The target is an archaeal SCP2 domain-containing protein, or possibly one domain of it: MAKYFSEEYFKEVETRLNSDAKWVDSTKNLKTTLVLAATDQSASFSVAVENGKTTIQRVDPNFQAEFAFEGPYEVWTRVARGELDFQAAVLKGSLRFRGSITKILFYRDRFIRIAEVIREVPKEF

Its site is mostly helical, mixing hydrophobic and basic side chains. The binder starts as this 115-residue nanobody: QLQLVESGGGLVQAGGSMRLSCAASRNIMDSLMGWHRQAPGKQRELVAKIIDDLIEYADSVKGRFTISRDNTKNTVYLQMNSLKVEDTAVYYCAALPLPFWGDYWGQGTQVTVSS

This is the structural model for those sequences.
């Protein structure tokens, strides 16, 4: 099993998202990039989706994307374990959000699927 | 508290048109507004949603239905053209207002499409 928030871990997430029918179908007319960052681990990854195809890459902390979710590794582990709802973490400020609030709300159901897939991928903390 | 009241439903012949309205009790400018429907014995499904200039439709209604809103009247509309019998359902207006977390739903309006 890969360490959570590692390059190896996110390669598996990428593979699973690209084979997930719900995610592929819901993103078939979408072009966007979001960043997931574990700020205390200096680990930032871009999740780029274009027409159902997802590419995940490690990026610098200052990488600019349409959306970003940033926060401590511990918060991310709680989300991955299903102990903390992703949307609740963002609304309570446990994960800092950057980007258009109207657009993130519009895409809410799609982005929830990413969190669900993350929860299903085997990982070590 | 946000209240939503749908109107405009009724009986219509297949191939016909109908316009649904959803009146909100307060400002909806910063809200994700949507129409959902539930046919007998089926799960509620999204029909259309709108926030700012972002609009999305279910595949089953693309090209036939148009969602719009009038922020000055706090009202969202669903124009339904080329209606089919399978469009028969209770139609619900829904809102997800900023910065609130919860969803708000209207009571529903029945649309019946006869062959």
């Amino acid at each position: 099993m890969a360490k959570y928030f590692s390059e190896e871990y996110f390669k598996e997430v990428e593979t699973r998202l690209n084979s997930d029918a719900k995610w592929v179908d819901s993103t078939k007319n979408l072009k966007t990039t979001l960043v997931l960052a574990a700020t205390d681990q200096s680990a930032s990854f871009s999740v780029a989706v274009e027409n159902g195809k997802t590419t995940i890459q490690r990026v610098d902390p200052n990488f600019q994307a349409e959306f970003a979710f940033e926060g401590p590794y511990e918060v991310w582990t709680r989300v991955a374990r299903g102990e903390l709802d992703f949307q609740a973490a963002v609304l309570k400020g446990s994960l800092r959000f950057r980007g258009s609030i109207t657009k993130i709300l519009f895409y809410r159901d799609r982005f929830i699927r990413i969190a669900e897939v993350i929860r299903e991928v085997p990982k070590e903390f | 508290q946000l209240q939503l009241v749908e109107s405009g439903g009724g009986l219509v012949q297949a191939g016909g048109s109908m316009r649904l309205s959803c009146a909100a009790s307060r400002n909806i400018m910063d809200s994700l507004m949507g129409w959902h429907r539930q046919a007998p014995g089926k799960q509620r499904e999204l029909v259309a949603k709108i926030i700012d200039d972002l609009i999305e439709y279910a595949d089953s209604v693309k090209g036939r239905f148009t969602i719009s809103r009038d922020n000055t009247k706090n009202t969202v509309y669903l124009q339904m053209n080329s209606l089919k019998v399978e469009d028969t359902a209770v139609y619900y207006c829904a809102a997800l207002p900023l910065p609130f977390w919860g969803d708000y739903w209207g009571q529903g309006t029945q649309v019946t499409v006869s062959s």

Numbering is sequential along each chain, not by antibody convention. Initially, binder L32, K49, I51, L54 and E56 surround target F106, while CDR3 meets target Q87, L91, I101 and L105. Every structure and outcome here is a computed view of the interface, not a laboratory measurement. Each mutant is made from and compared with the parent sequence, the best design at that point.

L96V: predicted binding improves over the starting sequence. This CDR3 residue touches target L105 as either leucine or valine, and binder W101 now also reaches target I104. The shorter side chain may let the loop settle closer. V96 is carried forward.

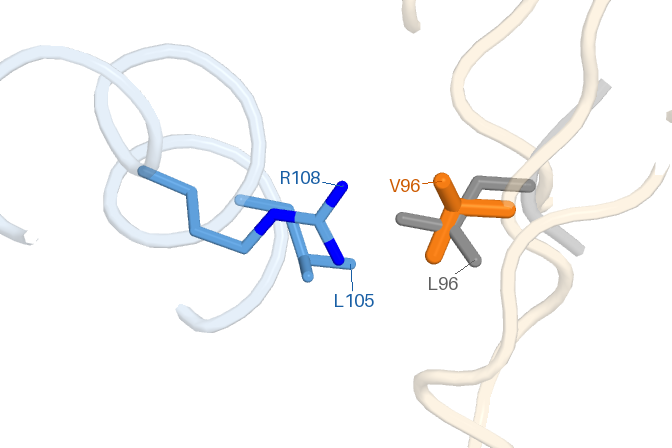
Binder L96V beside target L105 and R108, with the old side chain gray, the new one orange and target residues blue. Here and below, any dashes link polar atoms that lie close in one sampled model; the discussion ignores those that don't recur across predictions.

Predicted affinity following I51V turns out lower. The CDR2 valine still meets target T102 and F106, but binder L98 loses target L105. With one carbon fewer, valine probably fills this space less well. I51 stays.

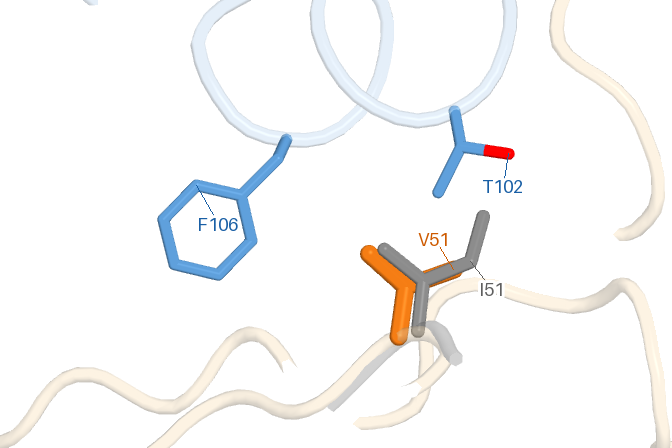
Binder I51V beside target T102 and F106.

Introducing I55M/D103E decreases modelled affinity. CDR2 position 55 only grazes target F106 either way. In CDR3, E103 keeps the salt bridge to target R108 and adds packing against it, but binder W101 loses target I104. The longer acid may displace the loop, though neither replacement is tested alone. Both are dropped.

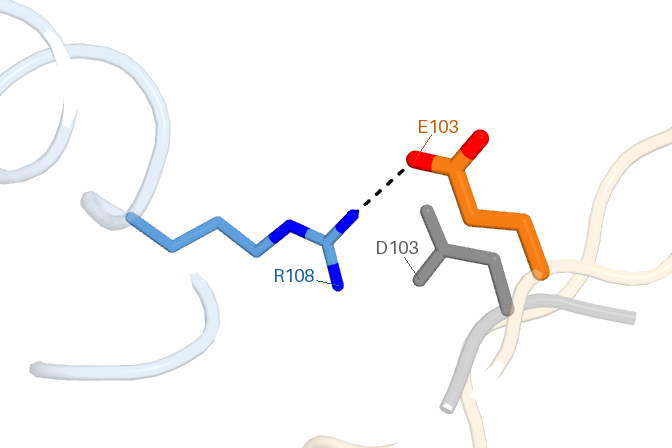
Binder D103E beside target R108.

The F100N mutant is predicted to bind about as well as the parent sequence. The CDR3 phenylalanine has no persistent target partner, and asparagine only brushes target Q87 and L91, so little seems at stake here. F100 stays.

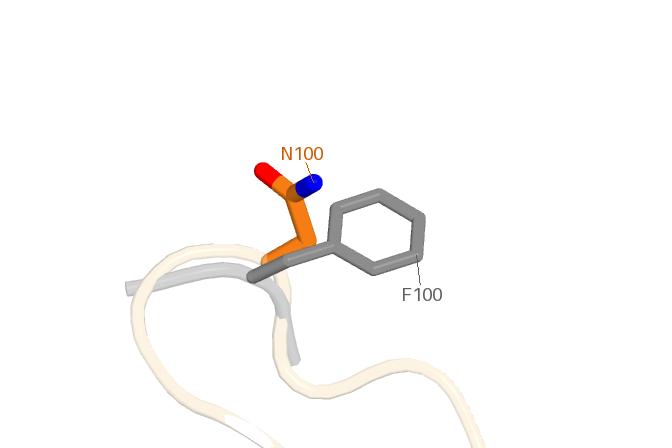
Binder F100N, with no target residue close enough to draw.

I51T/E56V/W101Y: predicted binding deteriorates sharply, and the mutant cannot be placed reliably on the target. In the parent sequence, binder I51 and E56 touch target F106, E56 pairs with target R110, and binder W101 lies against target Q87, L91 and I104. Removing a charge while shrinking hydrophobic side chains plausibly undermines both CDR2 and CDR3. No single replacement can be blamed, and none is kept.

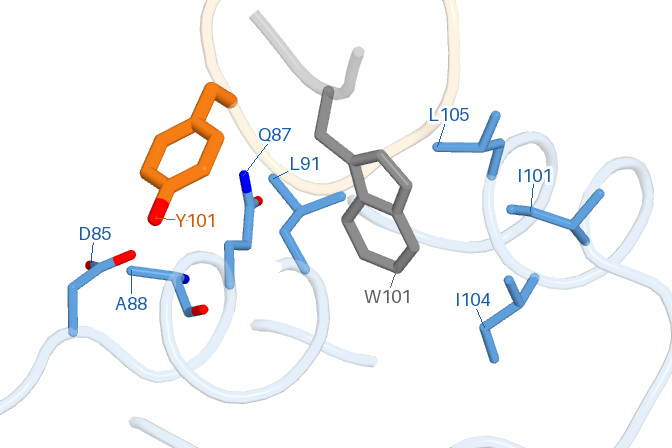
Binder W101Y, laid onto the parent pose, with target D85, Q87, A88, L91, I101, I104 and L105.

Computed affinity following I51L/W101S comes out higher. Binder L51 retains target T102 and F106 and adds L105. Serine gives up the tryptophan's contacts, while binder F100 now rests against target L91. Better CDR2 packing and a rearranged CDR3 may outweigh the lost ring, but the contributions are not separated. This becomes the parent sequence.

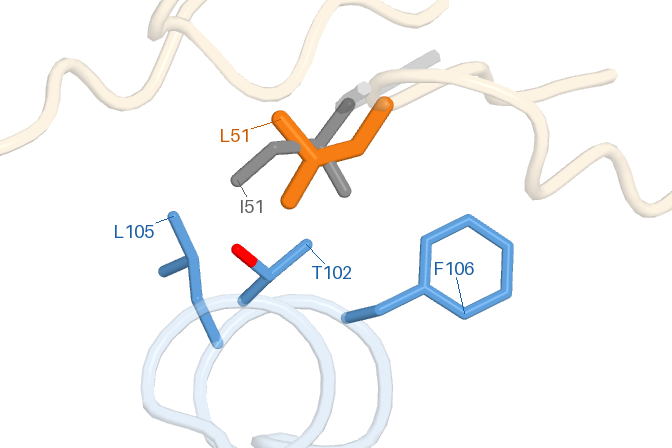
Binder I51L beside target T102, L105 and F106.

Introducing F100N into this parent sequence decreases predicted affinity. Asparagine loses the ring's contact with target L91, and binder L98 leaves target I101. The same replacement is neutral in the earlier background, which suggests that F100 takes on a hydrophobic role once the neighbouring tryptophan is gone. F100 is retained.

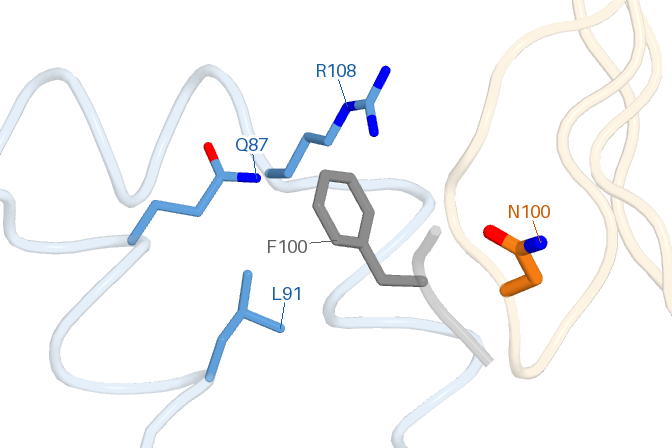
Binder F100N with target Q87, L91 and R108.

The V96Q/D103W mutant is modelled as a much weaker binder. Binder Q96 keeps target L105 but lacks valine's contact with target R108, and W103 forfeits the salt bridge to that arginine. Binder L98 also loses target I101 and L105. Both the missing charge and a polar amide beside a hydrophobic patch could contribute. The pair is discarded.

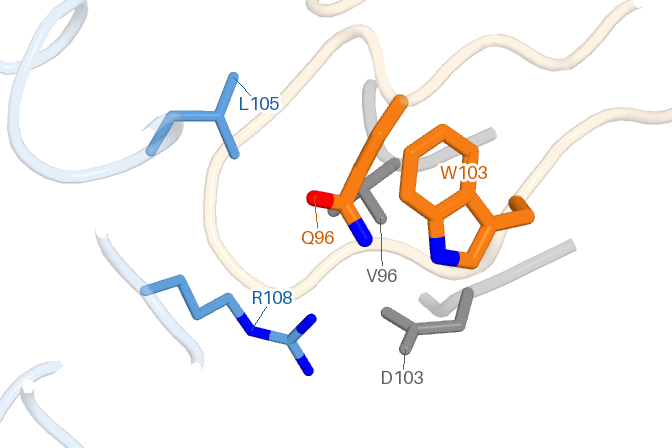
Binder V96Q/D103W with target L105 and R108.

E56S/F100S/D103F: expected binding falls far below that of the parent sequence, which stays. No dependable binding geometry emerges. The replacements remove the acids paired with target R110 and R108 and the ring against target L91, probably too much support to lose together.

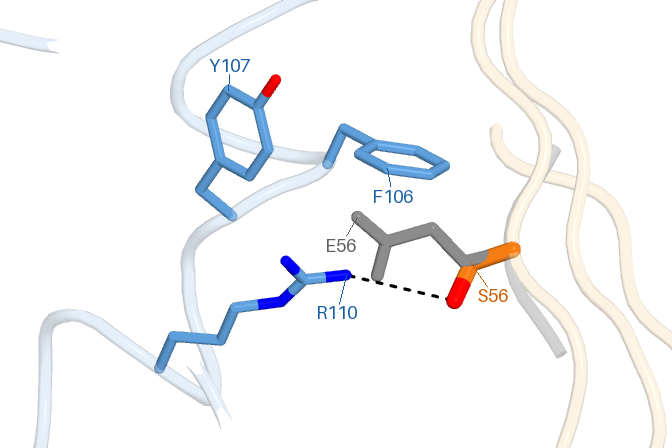
Binder E56S with target F106, Y107 and R110.

Predicted affinity following D52G/E56D turns out much lower. In CDR2, glycine loses only a faint contact with target T102, and D56 still meets target F106 and R110. Binder D59 loses its salt bridge to target K28, and binder K49 is no longer near target R110. A more flexible backbone and a shorter acid may shift this region, but the local contacts hardly explain so large a drop. Neither is kept.

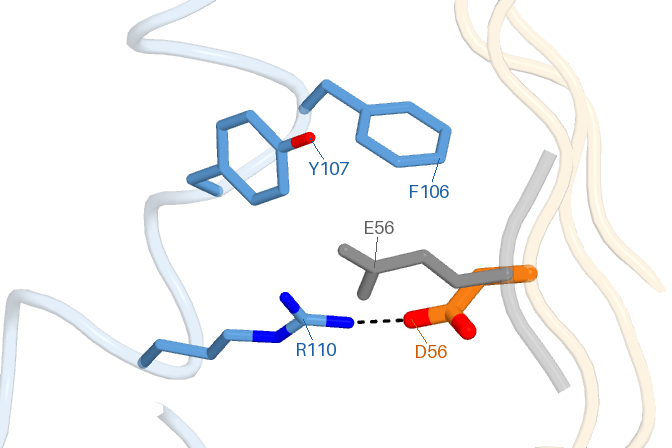
Binder E56D with target F106, Y107 and R110.

Introducing K49T greatly decreases computed affinity and leaves the binder's placement uncertain. The CDR2 lysine lies against target F106 and hydrogen bonds to its backbone. Threonine is probably too short to do the same, a loss that seems to outweigh any relief of repulsion from target R110. K49 stays.

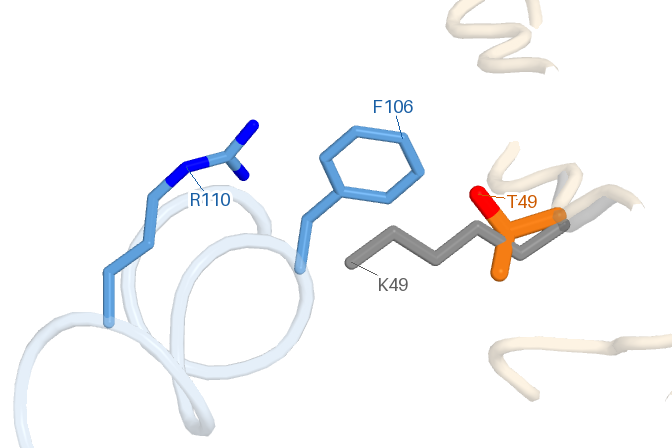
Binder K49T, laid onto the parent pose, with target F106 and R110.

The P99S mutant is predicted to be neither clearly stronger nor weaker. Neither residue holds a lasting target contact at this CDR3 position. Binder F100 gains target I101 without evident benefit, and the parent sequence is unchanged.

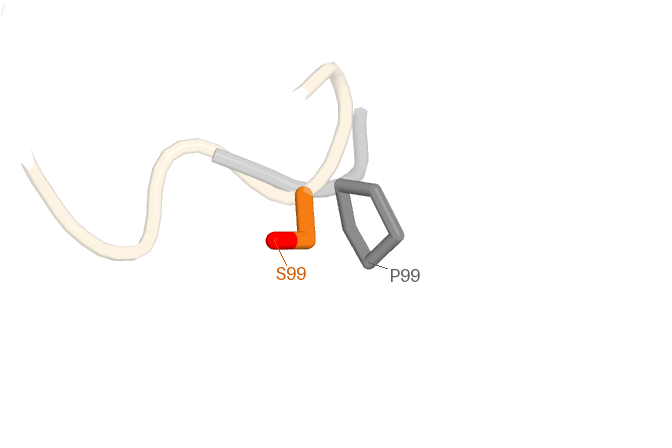
Binder P99S, with no target residue near enough to show.

L51F/L54D: modelled binding deteriorates steeply. Binder F51 keeps target T102 and F106 but loses L105, while D54 keeps target F106 but loses K103. The binder's D59 salt bridge to target K28 and V96 contact with target R108 also disappear. A carboxylate against an aromatic ring may be costly to desolvate, though this pair alone cannot assign the blame. Both leucines stay.

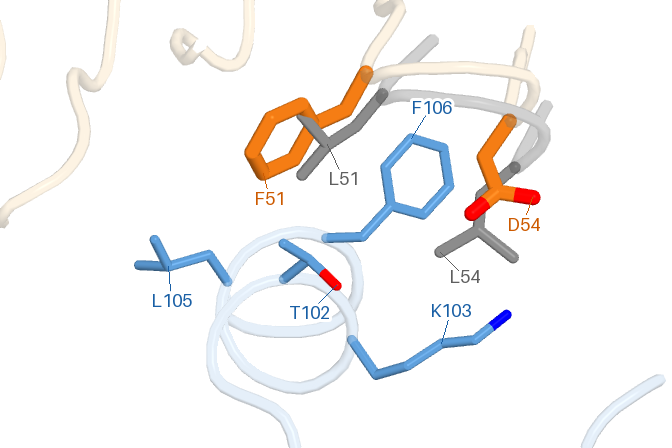
Binder L51F/L54D with target T102, K103, L105 and F106.

Expected affinity following L54I/L98M is lower. Binder I54 holds target F106 but not K103, and M98 only skims target L105, where leucine engages both I101 and L105. Binder P99 gains target I101, and F100 gains target F69 and V90, without making up the difference. Shape appears to matter as well as hydrophobicity. The mutant is set aside.

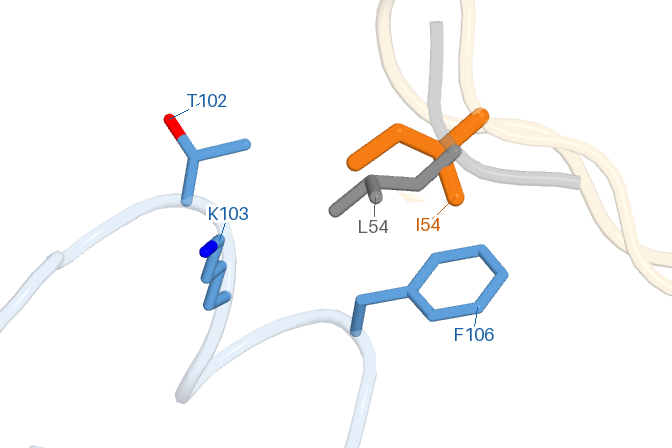
Binder L54I with target T102, K103 and F106.

Introducing P99S/S101W/G102K increases predicted affinity. Unlike the serine it replaces, binder W101 nestles among target Q87, L91, I101, I104, L105 and R108, with a backbone hydrogen bond to Q87. Binder F100 eases off target L91, and binder positions 99 and 102 still have no stable partner. The broad indole ring is the likeliest source of the gain, although it is not tested alone. All three replacements are carried forward.

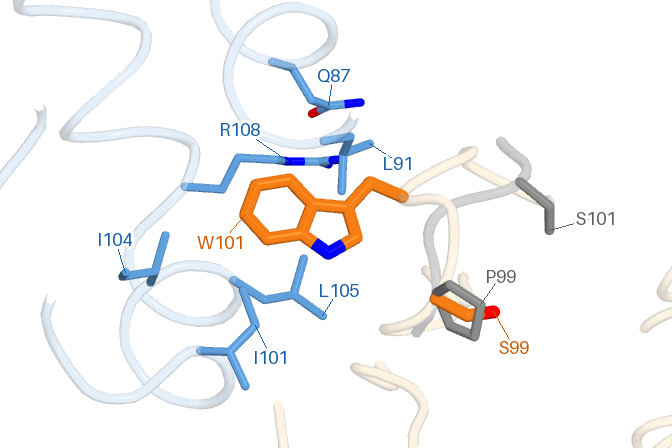
Binder S101W and P99S, the old binder laid onto the new pose, with target Q87, L91, I101, I104, L105 and R108.

The L51F/F100N mutant is predicted to be the stronger binder and becomes the parent sequence. Binder F51 touches target T102 and F106 but gives up L105, and position 100 only grazes target L91 either way. These contacts do not explain the gain. The result does suggest that F100 is dispensable with W101 back, and that L54D is the likelier liability in L51F/L54D, though the backgrounds differ.

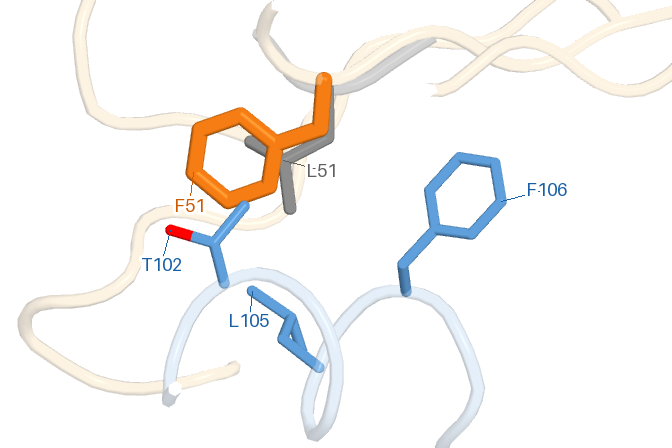
Binder L51F with target T102, L105 and F106.

K49V: predicted binding deteriorates severely, with no trustworthy arrangement of the complex. Valine has neither lysine's reach along target F106 nor an amine to bond with its backbone. Together with K49T, this suggests that short, branched side chains do not suit the position. K49 stays.

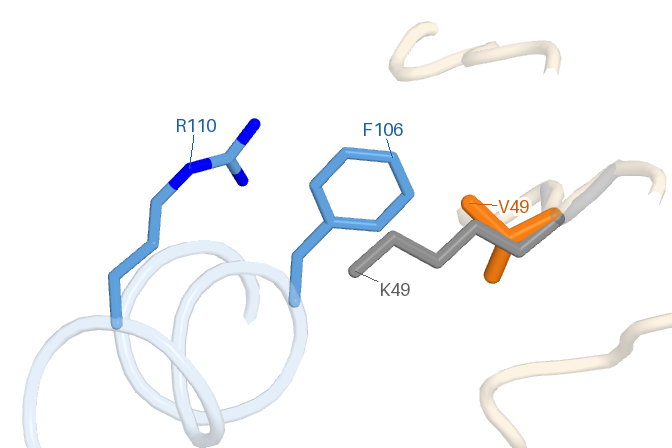
Binder K49V, laid onto the parent pose, with target F106 and R110.

The best design overall carries I51F/L96V/P99S/F100N/G102K relative to the start, has a confidently modelled interface and is predicted to bind far better: QLQLVESGGGLVQAGGSMRLSCAASRNIMDSLMGWHRQAPGKQRELVAKIFDDLIEYADSVKGRFTISRDNTKNTVYLQMNSLKVEDTAVYYCAAVPLSNWKDYWGQGTQVTVSS

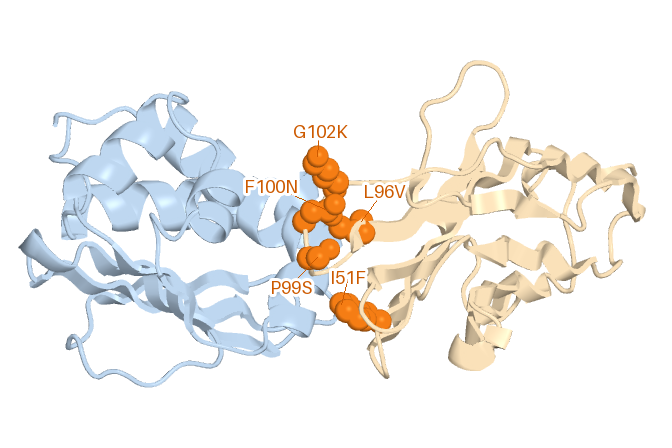
The whole final complex, with the target pale blue, the binder pale orange and side chains that differ from the start as orange spheres.

The predictions favor a binder that encloses target F106 and covers the adjoining hydrophobic surface. Around F106, that means binder L32, a lysine at 49 reaching the target backbone, leucine at 54 and a large hydrophobic residue at 51, leucine or phenylalanine. In CDR3 they favor V96 and L98 against target L105, and tryptophan at 101 spanning target Q87, L91, I101 and I104. Without that tryptophan, binder F100 matters more. Binder E56, D103 and framework D59 supply acids for target R110, R108 and K28, respectively, while binder positions 99 and 102 appear tolerant.

The clearest things to avoid are short, branched residues at binder 49 and valine at 51. On the less direct evidence of combined replacements, the predictions also disfavor removing or resizing the binder's acids at 56 and 103, or putting polar side chains at 54 and 96.